Design review: an antibody Fv against Immunity protein 35 from Saccharothrix

The target is Immunity protein 35 of a polymorphic toxin system, from Saccharothrix; the sequence shown may be a single domain of it.

Target sequence: MTATLADEVPEPGGSTSFAEAEFEALIQGILKEDPPRLFAIVEEYGEREDAHVGAWGLAFSDHAEVITTEGTLRVGTQSADSALRFFKAPNITPRVVWADGLDDTWSGVTR

Starting binder, an antibody Fv with heavy chain (HC) and light chain (LC), each numbered sequentially from its first residue: VH: QVQLVQSGAEVKKPGASVKVSCKASGYTFTRADIHWVRQAPGQGLEWMGNIDHSTGKTNYAEKFKNRVTMTRDTSISTAYMELSRLRSDDTAVYYCARTDYAYYEHYWGQGTLVTVSS VL: DIVMTQSPLSLPVTPGEPASISCRSSQNLLNGIGNTLLEWYLQKPGQSPQLLIYKVSYRASGVPDRFSGSGSGTDFTLKISRVEAEDVGVYYCFQWHSNTPTFGQGTKVEIK

Here is the predicted structure of the unmutated complex.
Amino acid sequence: MTATLADEVPEPGGSTSFAEAEFEALIQGILKEDPPRLFAIVEEYGEREDAHVGAWGLAFSDHAEVITTEGTLRVGTQSADSALRFFKAPNITPRVVWADGLDDTWSGVTR
Amino acid sequence: QVQLVQSGAEVKKPGASVKVSCKASGYTFTRADIHWVRQAPGQGLEWMGNIDHSTGKTNYAEKFKNRVTMTRDTSISTAYMELSRLRSDDTAVYYCARTDYAYYEHYWGQGTLVTVSS
Amino acid sequence: DIVMTQSPLSLPVTPGEPASISCRSSQNLLNGIGNTLLEWYLQKPGQSPQLLIYKVSYRASGVPDRFSGSGSGTDFTLKISRVEAEDVGVYYCFQWHSNTPTFGQGTKVEIK
């Protein structure tokens, strides 16, 4: 931005710091309003015999977007859960795993 | 075991509304969407819409979107379908169905006959 | 909406003989993941519908292996290798390719 006093600084020396902090707060507020949630579609093979991440997705308030890990193939769905229908097969049971519930141990995954 | 029990048969006049309930029992109500499907006498199955279990958001078939409202009450494990401005060709059996996408398991209610006659 | 067209609409069969039902969609059902969400249902007289086949060819749990599904793109087929008396009812194909799924008109299978 310009270095001029065109902003009519209300007091000497404080205006640049407040304008920057206020703008950062605005950005944080926008991001918090209705952010999507990150999730994975985890494919369980057999009965707890093996697992792979088949896809990643973003869940918005009214739909979800899902992208396969092997390529750029994608599908839009009504929700994260409804996306599971694309991944179910006889020896595969898919599940949604939310990224905000992940920790350093796999025991943090909710089924 | 999973059971979906629907409200009883209804007789309505043209122009009225009907609200059919669908109560889940024998398991948790969570993590499954409820779909509504109808069948006029002697006719085929017709998908009407669904309600997402987690968000409560609805998705309706174009034919019904201006006349149908689907709702739920998770505290009593019950879903509802309300159809307004009834016509005689709305006479049908109305089914609710619970879909578990992870297992491809579908549980259907017994159906509710709605008769619209003048 | 995607229109699903079945043929025949009525199928009288002799017990022990094979039966075949066709379903055609108004658009290609190959999705962006590379599979096809095409299902088959059976509604027996006086009953709610039951799932037979999902994703074109996978049998649902408890479905006898005399039922098989095949097809791709816009053309799909359900076959019963040897019809039994308990197989009477109306068969529907169903697409869940879009977020607004649709049924075919139904095929009534009867023992003649």

Every structure and every binding effect described here is computed from predicted structures; nothing has been measured.

The first mutant carries two LC swaps, Leu37Arg in CDR-L1 and Tyr58Thr in CDR-L2. Together they are expected to weaken binding severely relative to the starting design, which remains the parent. In the parent, Leu37 lies against Arg85 and Phe86 on the target's helix, while Tyr58 covers Ala89 and Pro90 in the loop that follows. The model of the mutant settles on no reliable pose, so its new contacts cannot be read. A likely factor is that Arg brings bulk and positive charge to a spot beside the target's own Arg85, though the loss of the Tyr58 ring may matter as much.

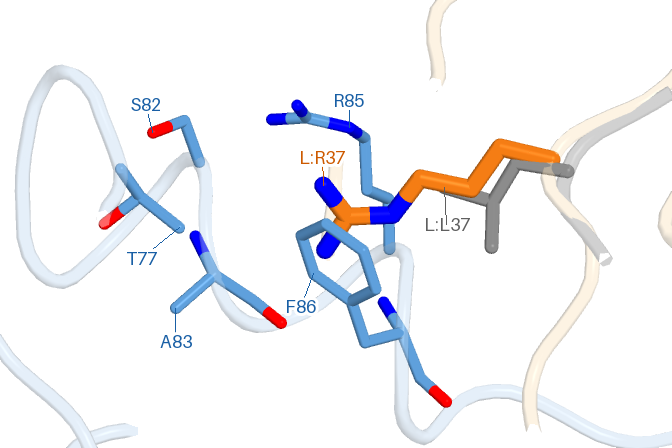
LC Leu37Arg laid onto the earlier design's pose, with the old side chain in gray, the new one in orange and target residues including Arg85 and Phe86 in blue. Dashes in these pictures mark polar contacts in a single prediction; the text follows the consensus of the predictions, so the two can differ.

The next mutant pairs HC Asn59Pro in CDR-H2 with LC Tyr54Phe, a framework position beside CDR-L2. Binding to the target under these two swaps is predicted to be preserved, and the parent is kept. Pro59 still rests on the target's Gln78, as Asn59 did. Phe54 sits more firmly on Lys88 and Ala89, where Tyr54 made only glancing contact. Nearby, HC Asp52 picks up a hydrogen bond to Gln78 while HC Asn50 gives one up, and LC Asn99 loses its contacts with Thr77 and Arg85. The even result probably reflects conserved character at position 54, since Phe keeps the aromatic ring.

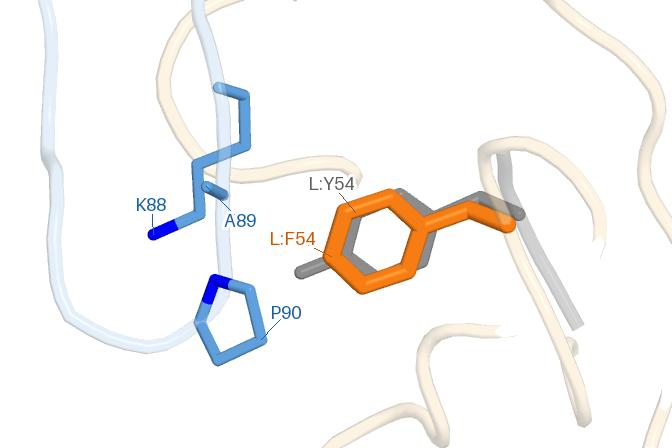
LC Tyr54Phe beside the target's Lys88, Ala89 and Pro90.

Two CDR-L1 swaps come next, LC Ile33Thr and LC Leu37Ile. This pair in the binder is expected to leave affinity for the target intact, and the parent again stays in place. Ile33 in the parent fills a greasy patch made by Thr68, Arg74, Val75, Phe86 and Phe87, whereas Thr33 only grazes Thr68, Thr72 and Leu73. Ile37 holds the same two neighbors as Leu37, Arg85 and Phe86. LC Asn99 gains a hydrogen bond to the backbone of Gly76, and LC Asn31 moves its packing from Phe86 to Leu73. These gains may offset what Thr33 gives up, but the contacts do not settle the point.

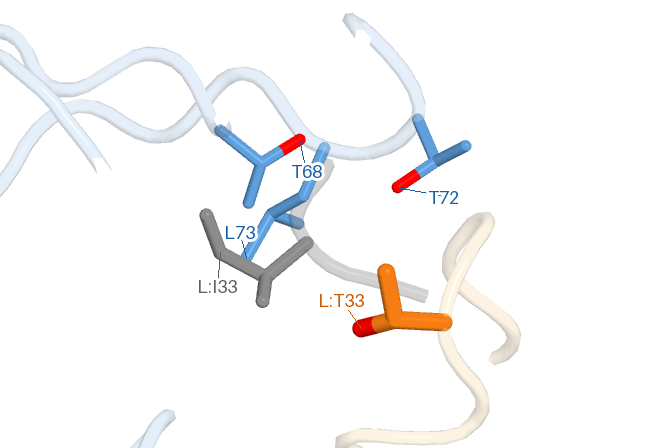
LC Ile33Thr near the target's Thr68, Thr72 and Leu73, with the old binder laid onto the new pose.

The following mutant changes HC Lys57Asn in CDR-H2 and LC Gly32Asn in CDR-L1. Versus the parent, this variant is probably the stronger binder, by a clear margin, and it becomes the new parent. Lys57 brushes against the target's Ser61 and Gln78; Asn57 makes a side-chain hydrogen bond to the backbone of Ser61. Gly32 has no side chain to offer and only skims Leu73 and Arg74, while Asn32 hydrogen-bonds to the backbone of Arg74. The plausible reason is that a short polar amide can pair with backbone groups at each edge of the interface. The two swaps arrive together, so neither can be credited alone.

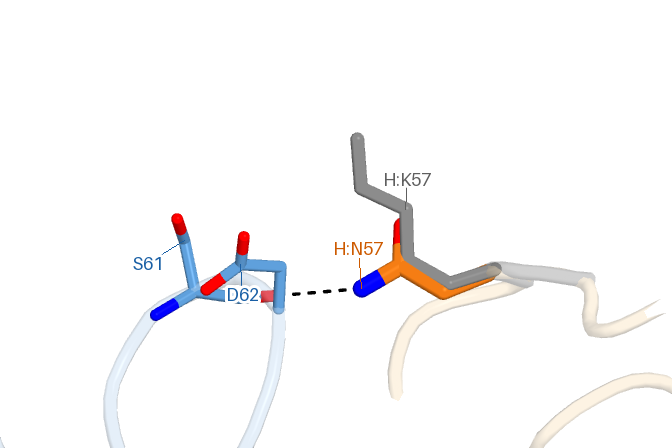
HC Lys57Asn near the target's Ser61 and Asp62.

Three swaps follow: HC Tyr101Val in CDR-H3, with LC Asn31Asp and LC Asn32Asp in CDR-L1. They are expected to weaken binding by a large amount, so the parent does not change. Tyr101 spreads over Asp81, Ser82, Leu84 and Arg85 on the target helix, Asn31 packs against Phe86, and Asn32 holds the backbone of Arg74. No dependable pose emerges for the mutant, which leaves the contributions tangled. Losing the broad ring of Tyr101 is one probable cause, because Val is far too small to cover the same four residues.

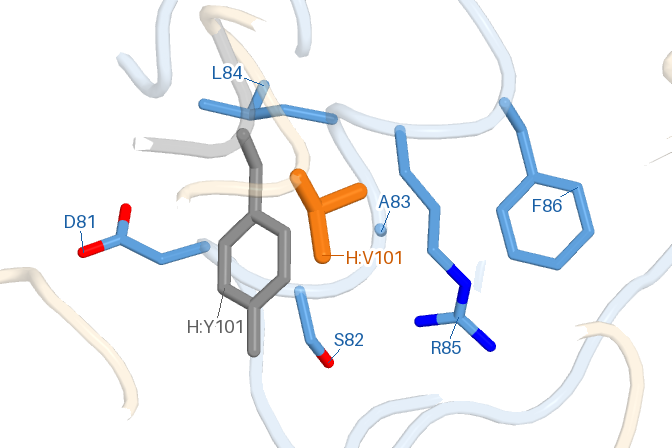
HC Tyr101Val laid onto the earlier design's pose, over the target's Asp81, Ser82, Leu84 and Arg85.

Next, LC Leu37Trp is combined with LC Tyr54Glu. Binding to the target under this pair is predicted to be heavily impaired, and the parent is retained. The new side chains are not short of contacts: Trp37 packs on Arg85, Phe86 and Lys88, and Glu54 forms a salt bridge with Lys88. Across the interface, though, HC Tyr104 loses its hydrogen bond to the backbone of Arg85, HC Tyr101 no longer packs on Arg85, and HC His53 drops a hydrogen bond to Asp81. Trp is much larger than Leu, so it may push the heavy chain out of its preferred seat; the salt bridge, in any case, does not compensate.

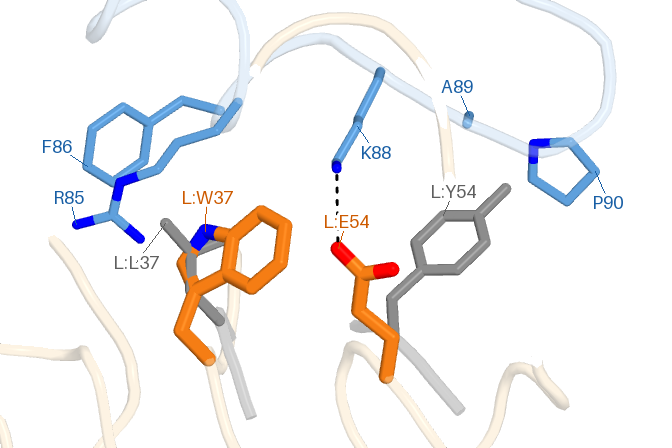
LC Leu37Trp and LC Tyr54Glu around the target's Arg85, Phe86 and Lys88.

The next mutant takes HC Tyr104Lys in CDR-H3 and LC Asn99Gln in CDR-L3. The two swaps in the binder are expected to lower affinity for the target substantially, and the parent carries on unchanged. Tyr104 packs on Arg85 and Lys88 and hydrogen-bonds to the backbone of Arg85. Lys104 has only fleeting contact with Lys88 and the residues after it. Gln99 finds no lasting partner, though Asn99 was itself only lightly engaged in this parent. The likeliest reason is the loss of an aromatic ring that lay across two positively charged target side chains.

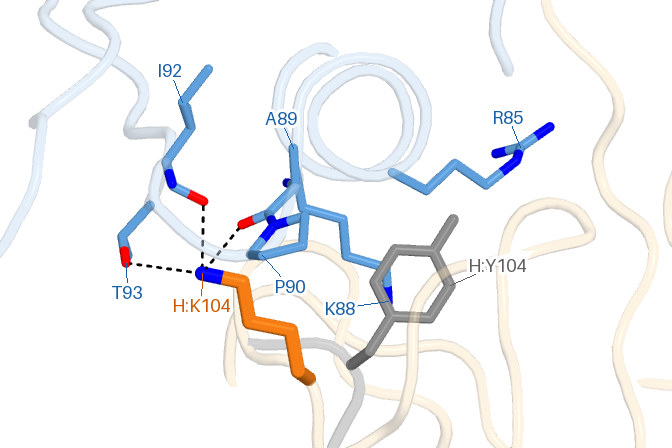
HC Tyr104Lys near the target's Arg85, Lys88 and Thr93.

Another three-swap mutant joins HC Asp52Asn, HC Ala102Pro and LC Tyr58Ile. Versus the parent, this variant is probably the weaker binder by a wide margin, and it is not carried forward. Asp52 hydrogen-bonds to the target's Ser79, Ala102 lightly touches Leu84, Lys88, Thr93 and Pro94, and Tyr58 packs on Ala89 and Pro90. The mutant's pose is too uncertain to show what replaces them. Ile58 is greasy but not aromatic, so the missing ring may contribute, as it may have with Thr58. Nothing here separates the three swaps.

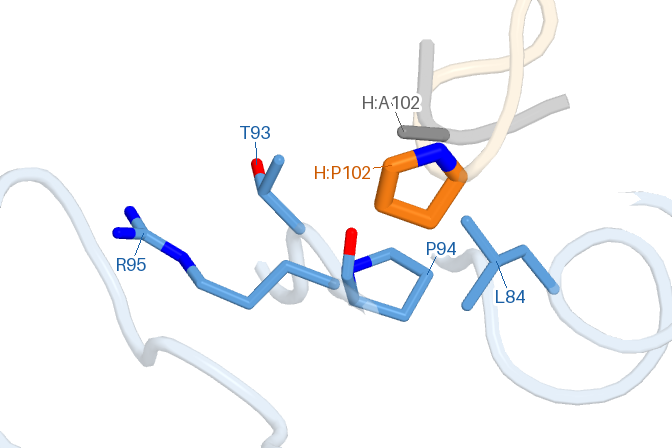
HC Ala102Pro laid onto the earlier design's pose, near the target's Leu84, Thr93 and Pro94.

HC Asp52Gln and LC Leu37Val are tried next. Together they are expected to improve binding plainly, and the mutant becomes the parent. Gln52 loses the hydrogen bond to Ser79 and merely skims Gln78 and Ser79. Val37 keeps the packing on Arg85 and Phe86. LC Ile33 adds contact with Arg74 and LC Asn99 with Gln78, yet HC His53 leaves Asp81 and HC Tyr101 leaves Arg85. The contacts lost are at least as notable as those gained, so they do not explain the predicted improvement.

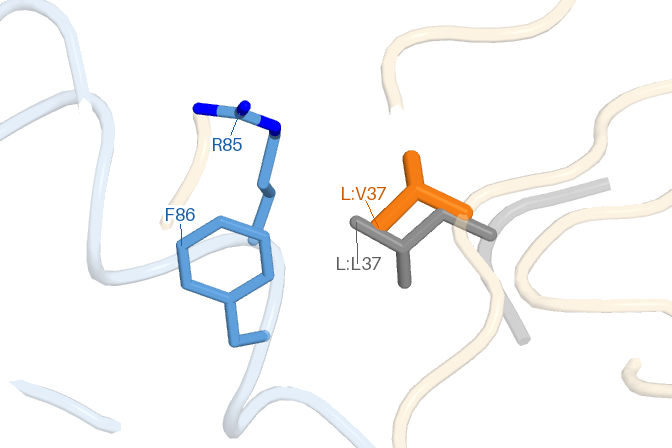
LC Leu37Val against the target's Arg85 and Phe86.

The next pair lies in CDR-L2: LC Lys55Val and LC Tyr58Arg. Binding to the target under these swaps is predicted to be strongly impaired, and the parent holds. Lys55 hydrogen-bonds to the backbone of both Phe86 and Lys88, while Val55 has no settled contact. Arg58 still packs on Ala89 and Pro90 and even adds a hydrogen bond to the backbone of Lys88. The probable weak point is Val55, whose side chain cannot form hydrogen bonds, although the lost Tyr58 ring cannot be excluded.

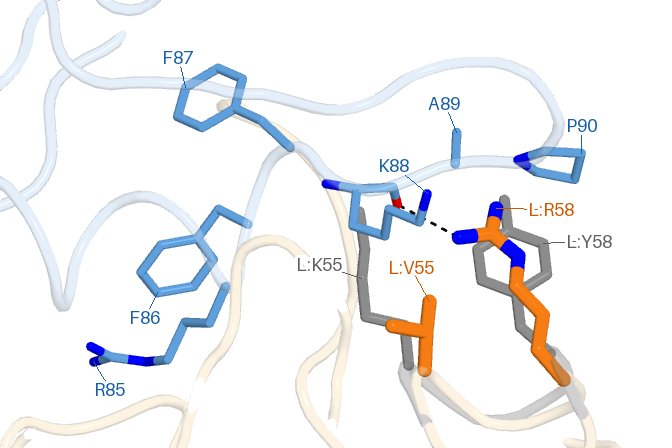
LC Tyr58Arg and LC Lys55Val near the target's Phe86, Lys88, Ala89 and Pro90.

Two CDR-H3 swaps follow, HC Ala102Trp and HC Tyr104Lys. This pair in the binder is expected to lower affinity for the target markedly, so the parent is unchanged. Ala102 makes only light contact with Leu84, Lys88, Thr93 and Pro94, and Tyr104 packs on Arg85 and Lys88. The model gives no trustworthy placement for either replacement. Trp may simply be too large for the space Ala102 occupies, while Lys104 again removes the ring.

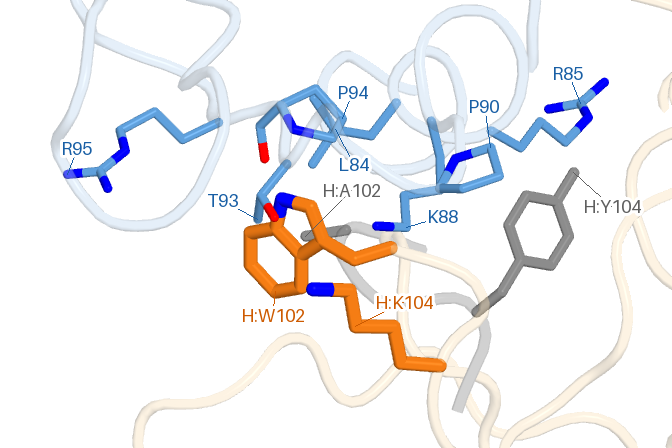
HC Ala102Trp and HC Tyr104Lys laid onto the earlier design's pose, near the target's Leu84, Arg85, Lys88 and Thr93.

The next mutant has HC Tyr101Arg, HC Tyr104Pro and LC Tyr58Gly. Versus the parent, this variant is probably a much weaker binder, and it is set aside. Tyr101 covers Asp81, Ser82 and Leu84, Tyr104 covers Arg85 and Lys88, and Tyr58 covers Ala89 and Pro90. The prediction cannot place the mutant with confidence. Three aromatic rings vanish at once, which plausibly strips much of the packing along the helix and the loop after it, but the share of each is unknown.

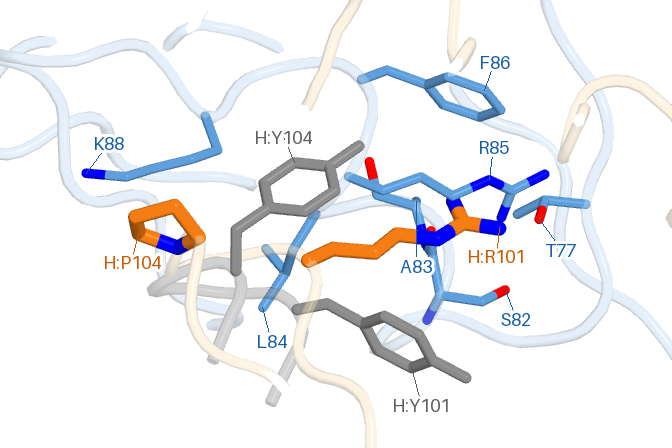
HC Tyr101Arg and HC Tyr104Pro laid onto the earlier design's pose, near the target's Ser82, Leu84, Arg85 and Lys88.

HC Tyr101Phe is now paired with LC Trp96Asp in CDR-L3. The two swaps are expected to leave binding as is, and the parent stays. Phe101 packs on Ser82, Leu84 and Arg85, giving up Asp81. Asp96 keeps the hydrogen bond that Trp96 makes to Arg85 through its own backbone, and adds a salt bridge to the same residue. The simplest reading is that Phe preserves the ring, so the hydroxyl of Tyr101 seems to matter little.

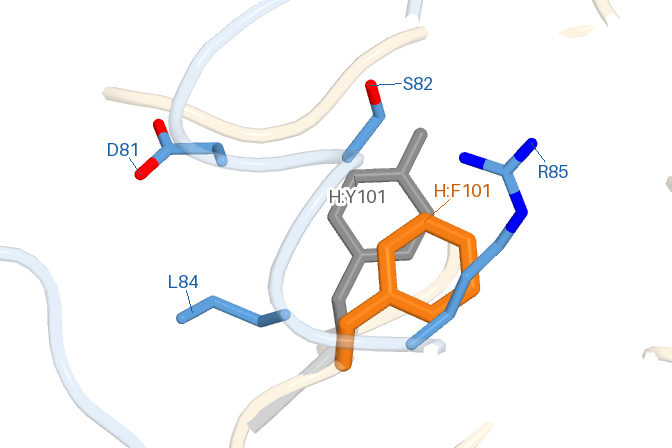
HC Tyr101Phe over the target's Asp81, Ser82, Leu84 and Arg85.

The next mutant combines HC Ser54Lys in CDR-H2, LC Asn35Val in CDR-L1 and LC Trp96Asp. Binding to the target under these three swaps is predicted to be clearly improved, and the mutant is carried forward. Neither Ser54 nor Lys54 has a steady target contact. Val35 gives up Asn35's hydrogen bond to the backbone of Phe86 but still packs on that ring. Asp96 trades Trp96's packing on Gln78 and Arg85 for a salt bridge with Arg85. Opposite charges make that pairing sensible, yet Asp96 also appears in the preceding, evenly ranked mutant, so the gain cannot be pinned on it alone.

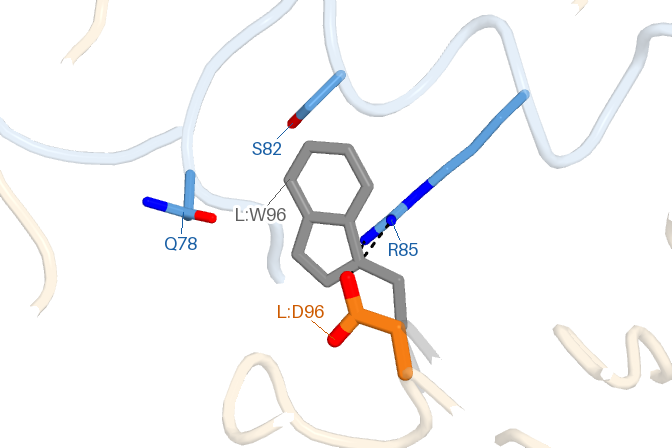
LC Trp96Asp near the target's Gln78, Ser82 and Arg85.

That mutant is the overall best, and it is predicted to bind far better than the starting design. It carries HC Asp52Gln, Ser54Lys and Lys57Asn, and LC Gly32Asn, Asn35Val, Leu37Val and Trp96Asp.

Final binder sequence: VH: QVQLVQSGAEVKKPGASVKVSCKASGYTFTRADIHWVRQAPGQGLEWMGNIQHKTGNTNYAEKFKNRVTMTRDTSISTAYMELSRLRSDDTAVYYCARTDYAYYEHYWGQGTLVTVSS VL: DIVMTQSPLSLPVTPGEPASISCRSSQNLLNNIGVTVLEWYLQKPGQSPQLLIYKVSYRASGVPDRFSGSGSGTDFTLKISRVEAEDVGVYYCFQDHSNTPTFGQGTKVEIK

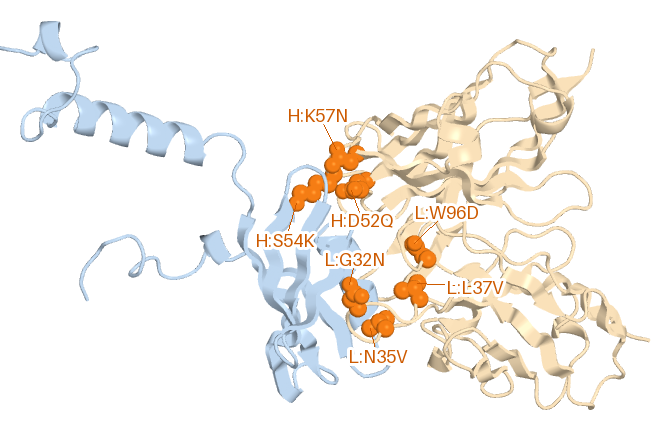
The whole final complex, with the target in pale blue, the binder in pale orange and the side chains that differ from the start as orange spheres.

For this target, the predictions favor a binder that lays aromatic side chains along the helix from Asp81 to Phe87 and the loop just after it. HC Tyr101 needs a ring: Phe is tolerated, while Val and Arg appear only in strongly weakened mutants. HC Tyr104, over Arg85 and Lys88, and LC Tyr58, over Ala89 and Pro90, are best left alone, since every mutant that changes either one fares much worse, though always with other swaps present.

Around Phe86, LC position 37 suits a modest aliphatic side chain such as Leu, Ile or Val; Arg and Trp both coincide with large predicted losses. Val is also accepted at LC position 35. LC Lys55 is worth keeping for its hydrogen bonds to the target's backbone, and HC Ala102 is better left small. At the edges, Asn at HC 57 and LC 32 can reach the backbone of Ser61 and Arg74. An acid at LC 96 can pair with Arg85, but a new salt bridge is no guarantee, as LC Tyr54Glu shows. Most of these swaps were tested in company, so each lesson is a lead to be tested singly.